Substitutions in a minibinder against ribosomal protein S13

The target was 30S ribosomal protein S13 from the Terrabacteria group.

Target sequence: MPLPKLTPEQKKKALMKAQKVRSERAKIRAEVKKGKITLDQLFKKSGDEVIGKMRVSYVLQSLPRIGKVRAAKIMYEIGIDENRRVQGLGVRQIEALKEHFAKK

Starting minibinder, 76 residues: PLTEFEVSEMVETHFDAVLEMLGVGLSDKVSNIILRRAKRLVKEGKLTNDEDVFMFVVKQSEYFAREKEKREGEIQ

A model of the two together, with the target as the first chain:
Amino acid sequence: MPLPKLTPEQKKKALMKAQKVRSERAKIRAEVKKGKITLDQLFKKSGDEVIGKMRVSYVLQSLPRIGKVRAAKIMYEIGIDENRRVQGLGVRQIEALKEHFAKK
Amino acid sequence: PLTEFEVSEMVETHFDAVLEMLGVGLSDKVSNIILRRAKRLVKEGKLTNDEDVFMFVVKQSEYFAREKEKREGEIQ
């Protein structure tokens, strides 16, 4: 059974899609870093194709002073798989994340 | 040079777009293999732009999809 043949138009469309998603995610991460988008606001948009497929680890690493190691520790403590995407978070996991970062 | 984070984002956005376009279903295990290979090659400078990453992921996805179809046809 043959796989789909990649036409020049299909290639261009897929490349444009990937670049657009990358750009949109970079903008979202910058706004998270600046505090313009809260984790609550982001998690409420878990059904969005761009946001929903973002990895939770990458979202956390967008926060000030949160690197790969610290994000992994937080996710482990809450019980969130290291590869979890935003759309795959449960209600309790979302609340635990929000509570963790609400401390000031 | 791209950071590890930027490499991951580049590779993963292209991989997701390729899978959506091709309509292939790959297990998480296979997907992680492809992602690790692509990220390594980008870090090593062997994949230097979006098109290189895209074509690599396409070929890897086609390979594993053909292997999955072959095994399923043989085990029936």

All structures and outcomes here came from computed predictions, and none was measured.

The first mutant changed the binder's M to E at position 21, in helix 1. In the prediction it looked like a far better binder than the starting design. The methionine had rested against the target's L6, Q10 and A14. The glutamate stayed against A14, made a backbone hydrogen bond with Q10, and lay along the target's K13, forming a salt bridge with it. Elsewhere, the binder's E62 gained a hydrogen bond to the backbone of target L6. Pairing an acid with a nearby lysine plausibly contributed to the gain, and this mutant became the incumbent, the design on which further substitutions were made.

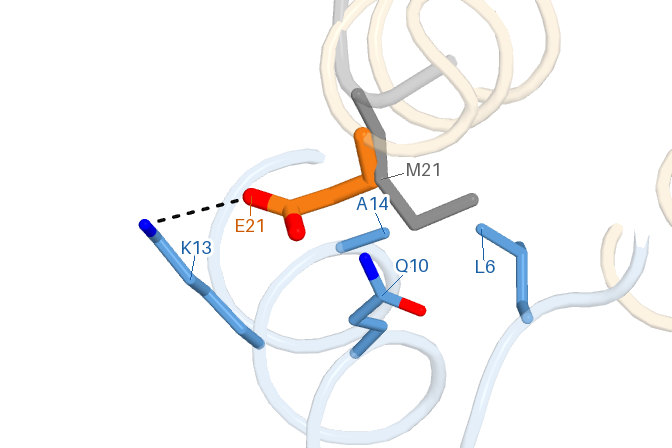
M to E at position 21, with the old side chain in gray, the new one in orange, and target residues L6, Q10, K13 and A14 in blue. Throughout, dashed lines are the polar contacts of just the one model drawn; some don't hold up in repeat predictions, and the text doesn't count them.

With H to F at position 14, also in helix 1, the binder was predicted to rank alongside the incumbent. The histidine had touched the target's A18, and the phenylalanine reached L15 and R22 as well. However, the binder's E12 lost its hydrogen bond to target Y58, and the gains and losses may have cancelled out. The histidine stayed.

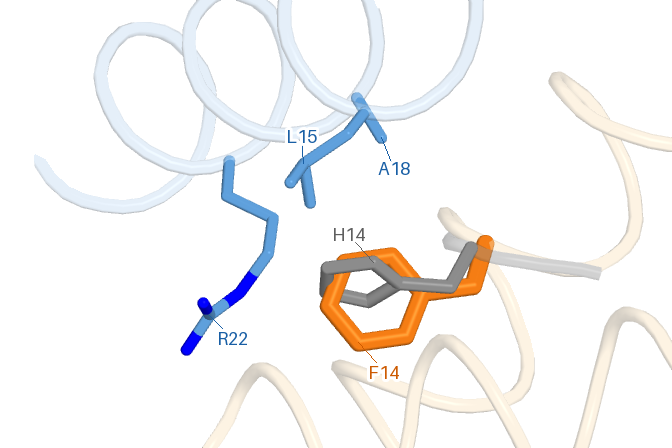
H to F at position 14, with target residues L15, A18 and R22.

For E to R at position 62, in helix 3, the computed verdict was detrimental. The glutamate had leaned on the target's K5 and hydrogen bonded to the backbone of L6. The arginine lay against L3 and K5 and bonded to the backbone of P4 instead, while the binder's V58 came away from target L6. A positive charge beside a lysine probably suited this loop less well, and the substitution was dropped.

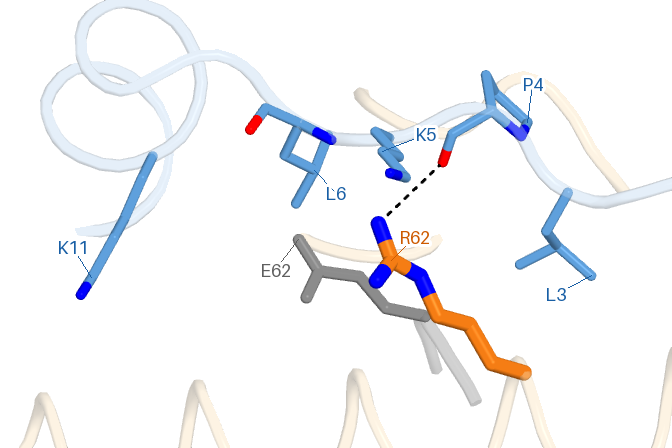
E to R at position 62, with target residues L3, P4, K5, L6 and K11.

The mutant with D to W at position 50, in helix 3, looked like a far worse binder than the incumbent when modelled. The aspartate had formed a salt bridge with the target's R22, which the tryptophan gave up for contact with L15. The new hydrophobic contact was apparently a poor trade for the charge pair, though the bulk of the ring may also have counted against it.

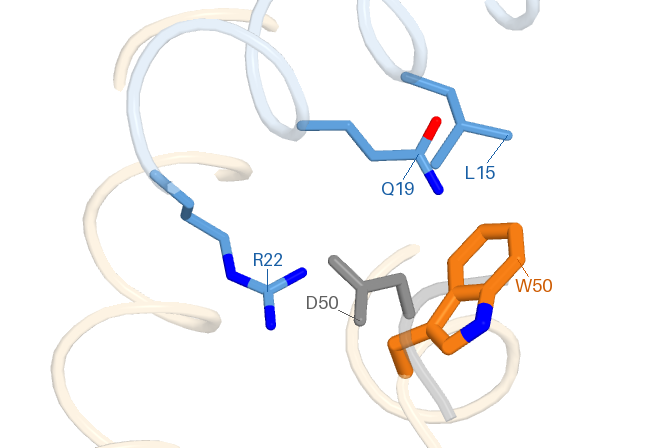
D to W at position 50, with target residues L15, Q19 and R22.

With G to S at position 25, in the loop after helix 1, the binder's predicted rank fell below the incumbent's. Neither residue made a lasting contact with the target, so direct contacts did not explain the result. Glycine can adopt backbone angles that other residues find costly, and the loop may have needed that freedom.

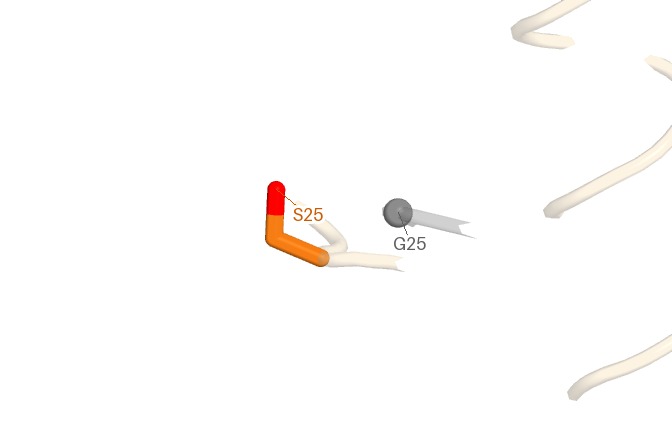
G to S at position 25, with no target residue near enough to be shown.

A to N at position 65, in helix 3, was computed to be detrimental. The alanine had sat against the target's P4, whereas the asparagine only grazed L3 and P4. The binder's L22 also lost its contact with that proline. A small nonpolar side chain seemed to fit against the proline ring better than a longer, polar amide did.

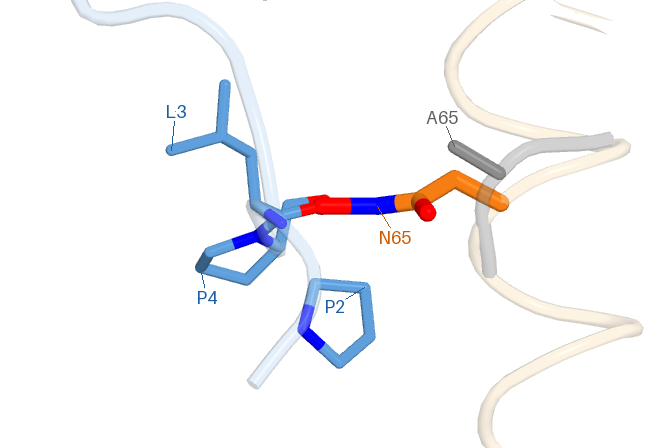
A to N at position 65, with target residues P2, L3 and P4.

The mutant with L to Y at position 22, in helix 1, looked like a far worse binder than the incumbent in the prediction. The leucine had nestled against the target's P4 and L6. The tyrosine kept both and added L3, but the binder's A65 and E69 lost touch with target P4. The larger ring may have crowded the target's loop away from helix 3, so that reaching more residues gave a poorer fit overall.

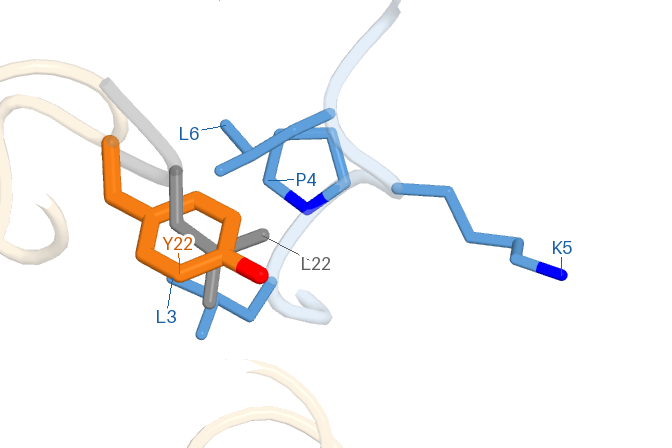
L to Y at position 22, with target residues L3, P4, K5 and L6.

With E to Q at position 21, the binder was expected to rank below the incumbent. Glutamine has nearly the shape of glutamate but no charge. It preserved the backbone hydrogen bond with the target's Q10 and the contact with A14, but it lost both the salt bridge and the packing with K13. This suggested that engaging the lysine was part of what the glutamate offered.

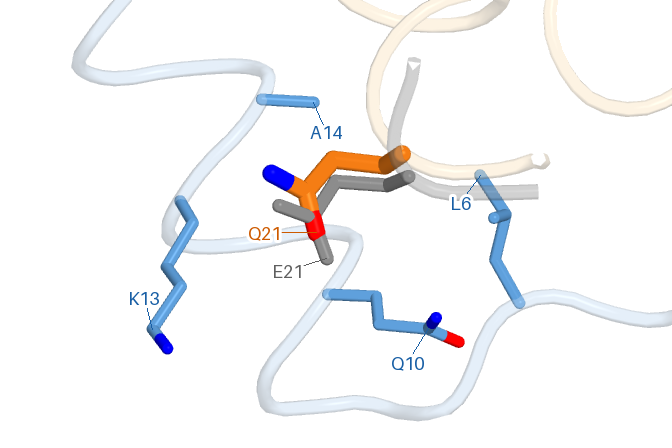
E to Q at position 21, with target residues L6, Q10, K13 and A14.

For L to V at position 22, the predicted verdict was strongly detrimental. The valine still met the target's L6 but no longer reached P4, and the binder's A65 and E69 again parted from that proline. Since valine is also hydrophobic, the length and shape of leucine appeared to matter along with its nonpolar character.

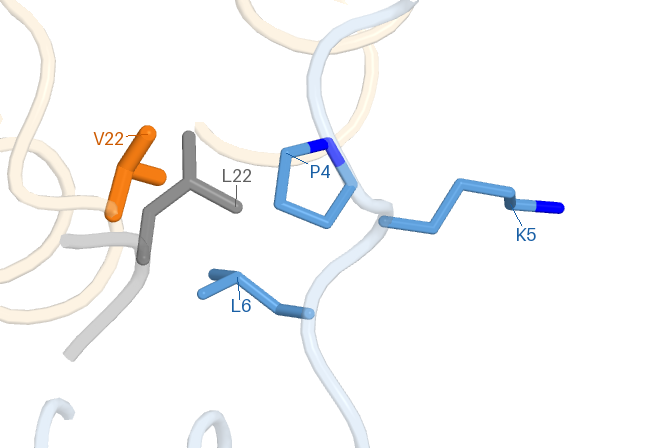
L to V at position 22, with target residues P4, K5 and L6.

Modelled with E to F at position 21, the mutant looked like neither a better nor a worse binder than the incumbent. The salt bridge and backbone hydrogen bond were gone, but the ring spread across the target's Q10, K13 and A14, and the binder's E20 gained packing against target K17. Lysine has a long hydrocarbon stem, so nonpolar contact with it may have made up for the missing charge pair. The glutamate was retained.

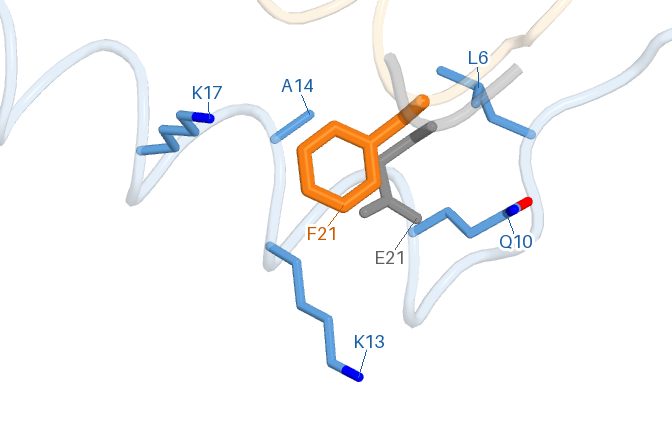
E to F at position 21, with target residues L6, Q10, K13, A14 and K17.

With E to Y at position 21, the binder ranked below the incumbent in the prediction. Like phenylalanine, the tyrosine covered the target's Q10, K13 and A14 without the glutamate's polar bonds, so these contacts did not explain why the two rings fared differently. One possibility was that the added hydroxyl lost access to water without finding a partner.

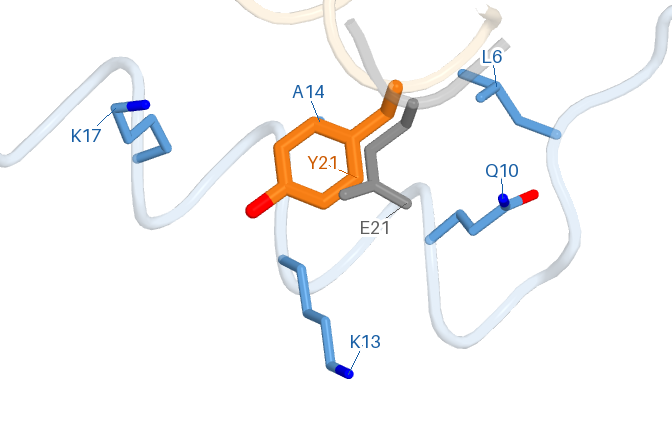
E to Y at position 21, with target residues L6, Q10, K13, A14 and K17.

F to M at position 54, in helix 3, was computed to be inconsequential. The phenylalanine had lain against the target's K11, A14 and L15. The methionine held on to A14 and L15, while the binder's V58 picked up contact with target K11. A flexible hydrophobic chain seemed able to stand in for the ring, but with nothing gained, the phenylalanine stayed.

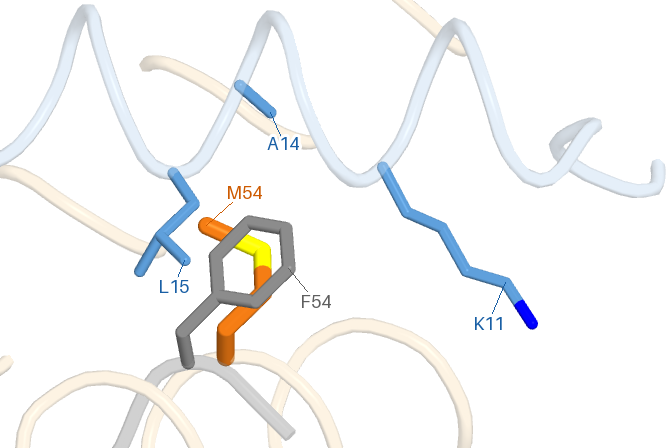
F to M at position 54, with target residues K11, A14 and L15.

The mutant with F to W at position 54 looked like a worse binder than the incumbent when modelled. The tryptophan touched the target's K11 and L15 but missed A14, which both phenylalanine and methionine had reached. The binder's V58 also lost target L6. The double ring was probably too bulky to settle as closely against the target's helix.

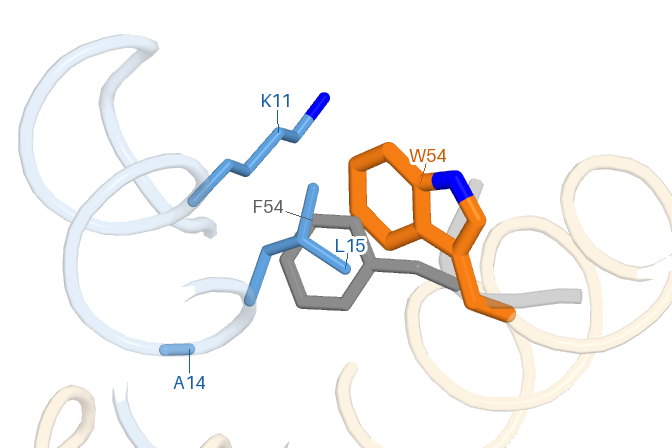
F to W at position 54, with target residues K11, A14 and L15.

With L to K at position 22, the binder was predicted to rank far below the incumbent. The lysine contacted the target's L3 and L6 and replaced leucine's packing against P4 with a hydrogen bond to its backbone. Next door, the binder's E21 lost its salt bridge to target K13. A charged group likely fitted this nonpolar patch badly, and together with tyrosine and valine, it pointed to a narrow preference for leucine.

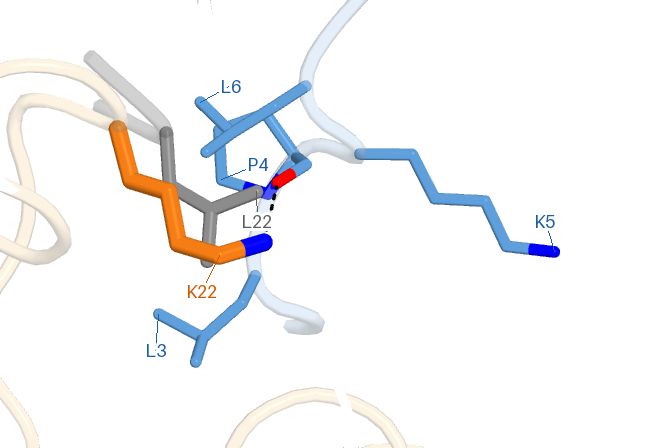
L to K at position 22, with target residues L3, P4, K5 and L6.

For T to W at position 13, in helix 1, the computed verdict was severely detrimental. The threonine had been tucked against the target's A18, V21 and R22, with a hydrogen bond to R25. The tryptophan mutant could not be placed reliably on the target, so its contacts were unknown. A reasonable inference was that this close-fitting spot had no room for so large a side chain.

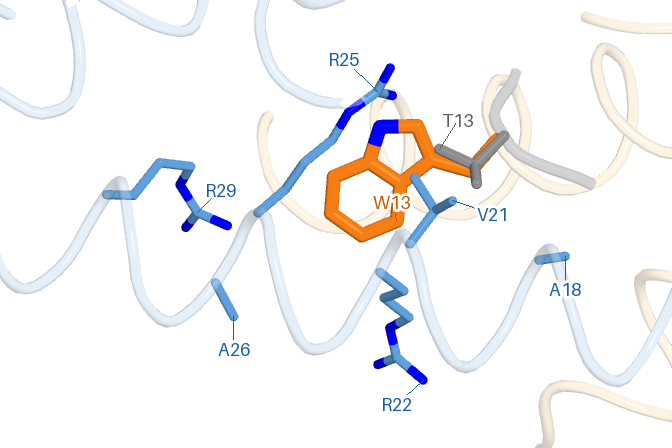
T to W at position 13, with target residues A18, V21, R22, R25, A26 and R29.

The mutant with E to D at position 12, in helix 1, looked like a better binder than the incumbent in the prediction. The glutamate had made a salt bridge with the target's R55 and had both touched and hydrogen bonded to Y58. The aspartate let go of Y58, settled against R55, and formed salt bridges with both R55 and R85. The binder's T13 also gained a hydrogen bond to target R22. The shorter side chain may have placed the same charge more favorably among the arginines. This mutant, carrying E21 and D12, became the incumbent.

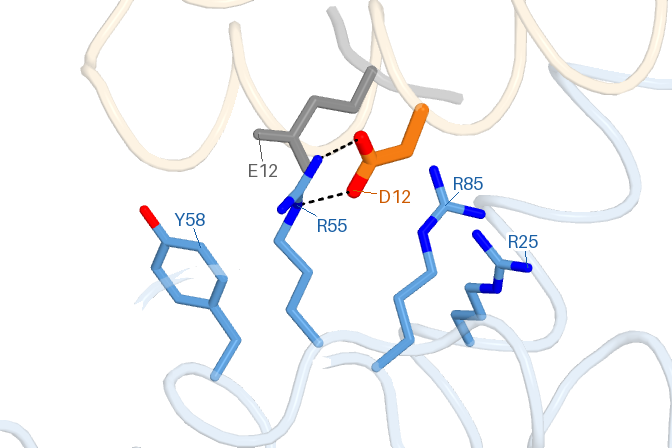
E to D at position 12, with target residues R25, R55, Y58 and R85.

With S to F at position 31, in helix 2, the binder was expected to rank above that new incumbent. The serine had only skimmed the target's R55 and R85, whereas the phenylalanine rested against R55. The binder's D12 gained a salt bridge to target R25 and contact with target Y58, and the binder's F5 reached target Q61. Aromatic rings often sit well against arginine, and this one probably filled space that serine had left open. The substitution was kept.

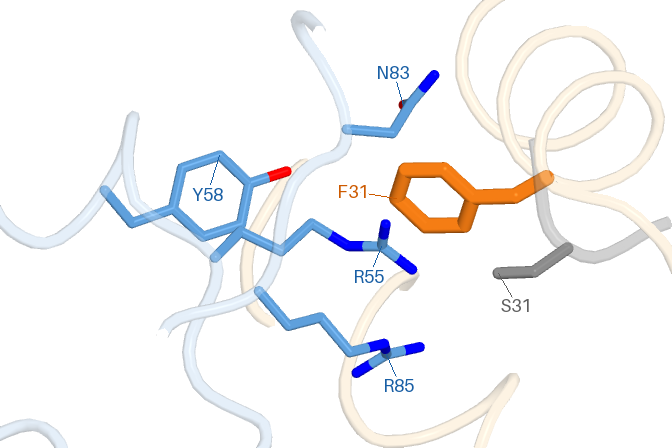
S to F at position 31, with target residues R55, Y58, N83 and R85.

The best design overall combined M to E at position 21, E to D at position 12 and S to F at position 31. It was predicted to be a far better binder than the start, and its interface was modelled with confidence.

Final sequence: PLTEFEVSEMVDTHFDAVLEELGVGLSDKVFNIILRRAKRLVKEGKLTNDEDVFMFVVKQSEYFAREKEKREGEIQ

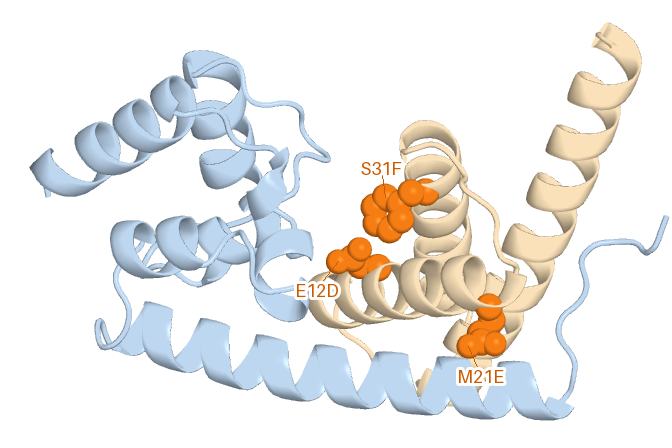
The whole final complex, with the target in pale blue, the binder in pale orange, and the side chains that differ from the start as orange spheres.

Against this target, the predictions favored acids placed to meet its lysines and arginines. On the binder, that meant aspartate at position 12 beside target R25 and R55, aspartate at 50 facing target R22, and glutamate at 21 along target K13, where phenylalanine did about as well. Glutamate at 62 suited the target's loop at K5 and L6. The predictions also favored closely sized packing residues: leucine at 22 and alanine at 65 against target P4, threonine at 13 against target A18 and R22, phenylalanine or methionine at 54 against target A14 and L15, and phenylalanine at 31 against target R55.

They disfavored tryptophan at binder positions 13, 50 and 54, positive charge at 22 and 62, and methionine, glutamine or tyrosine at 21. They also counted against asparagine at 65, serine in place of the loop glycine at 25, and either the larger tyrosine or the smaller valine in place of the leucine at 22.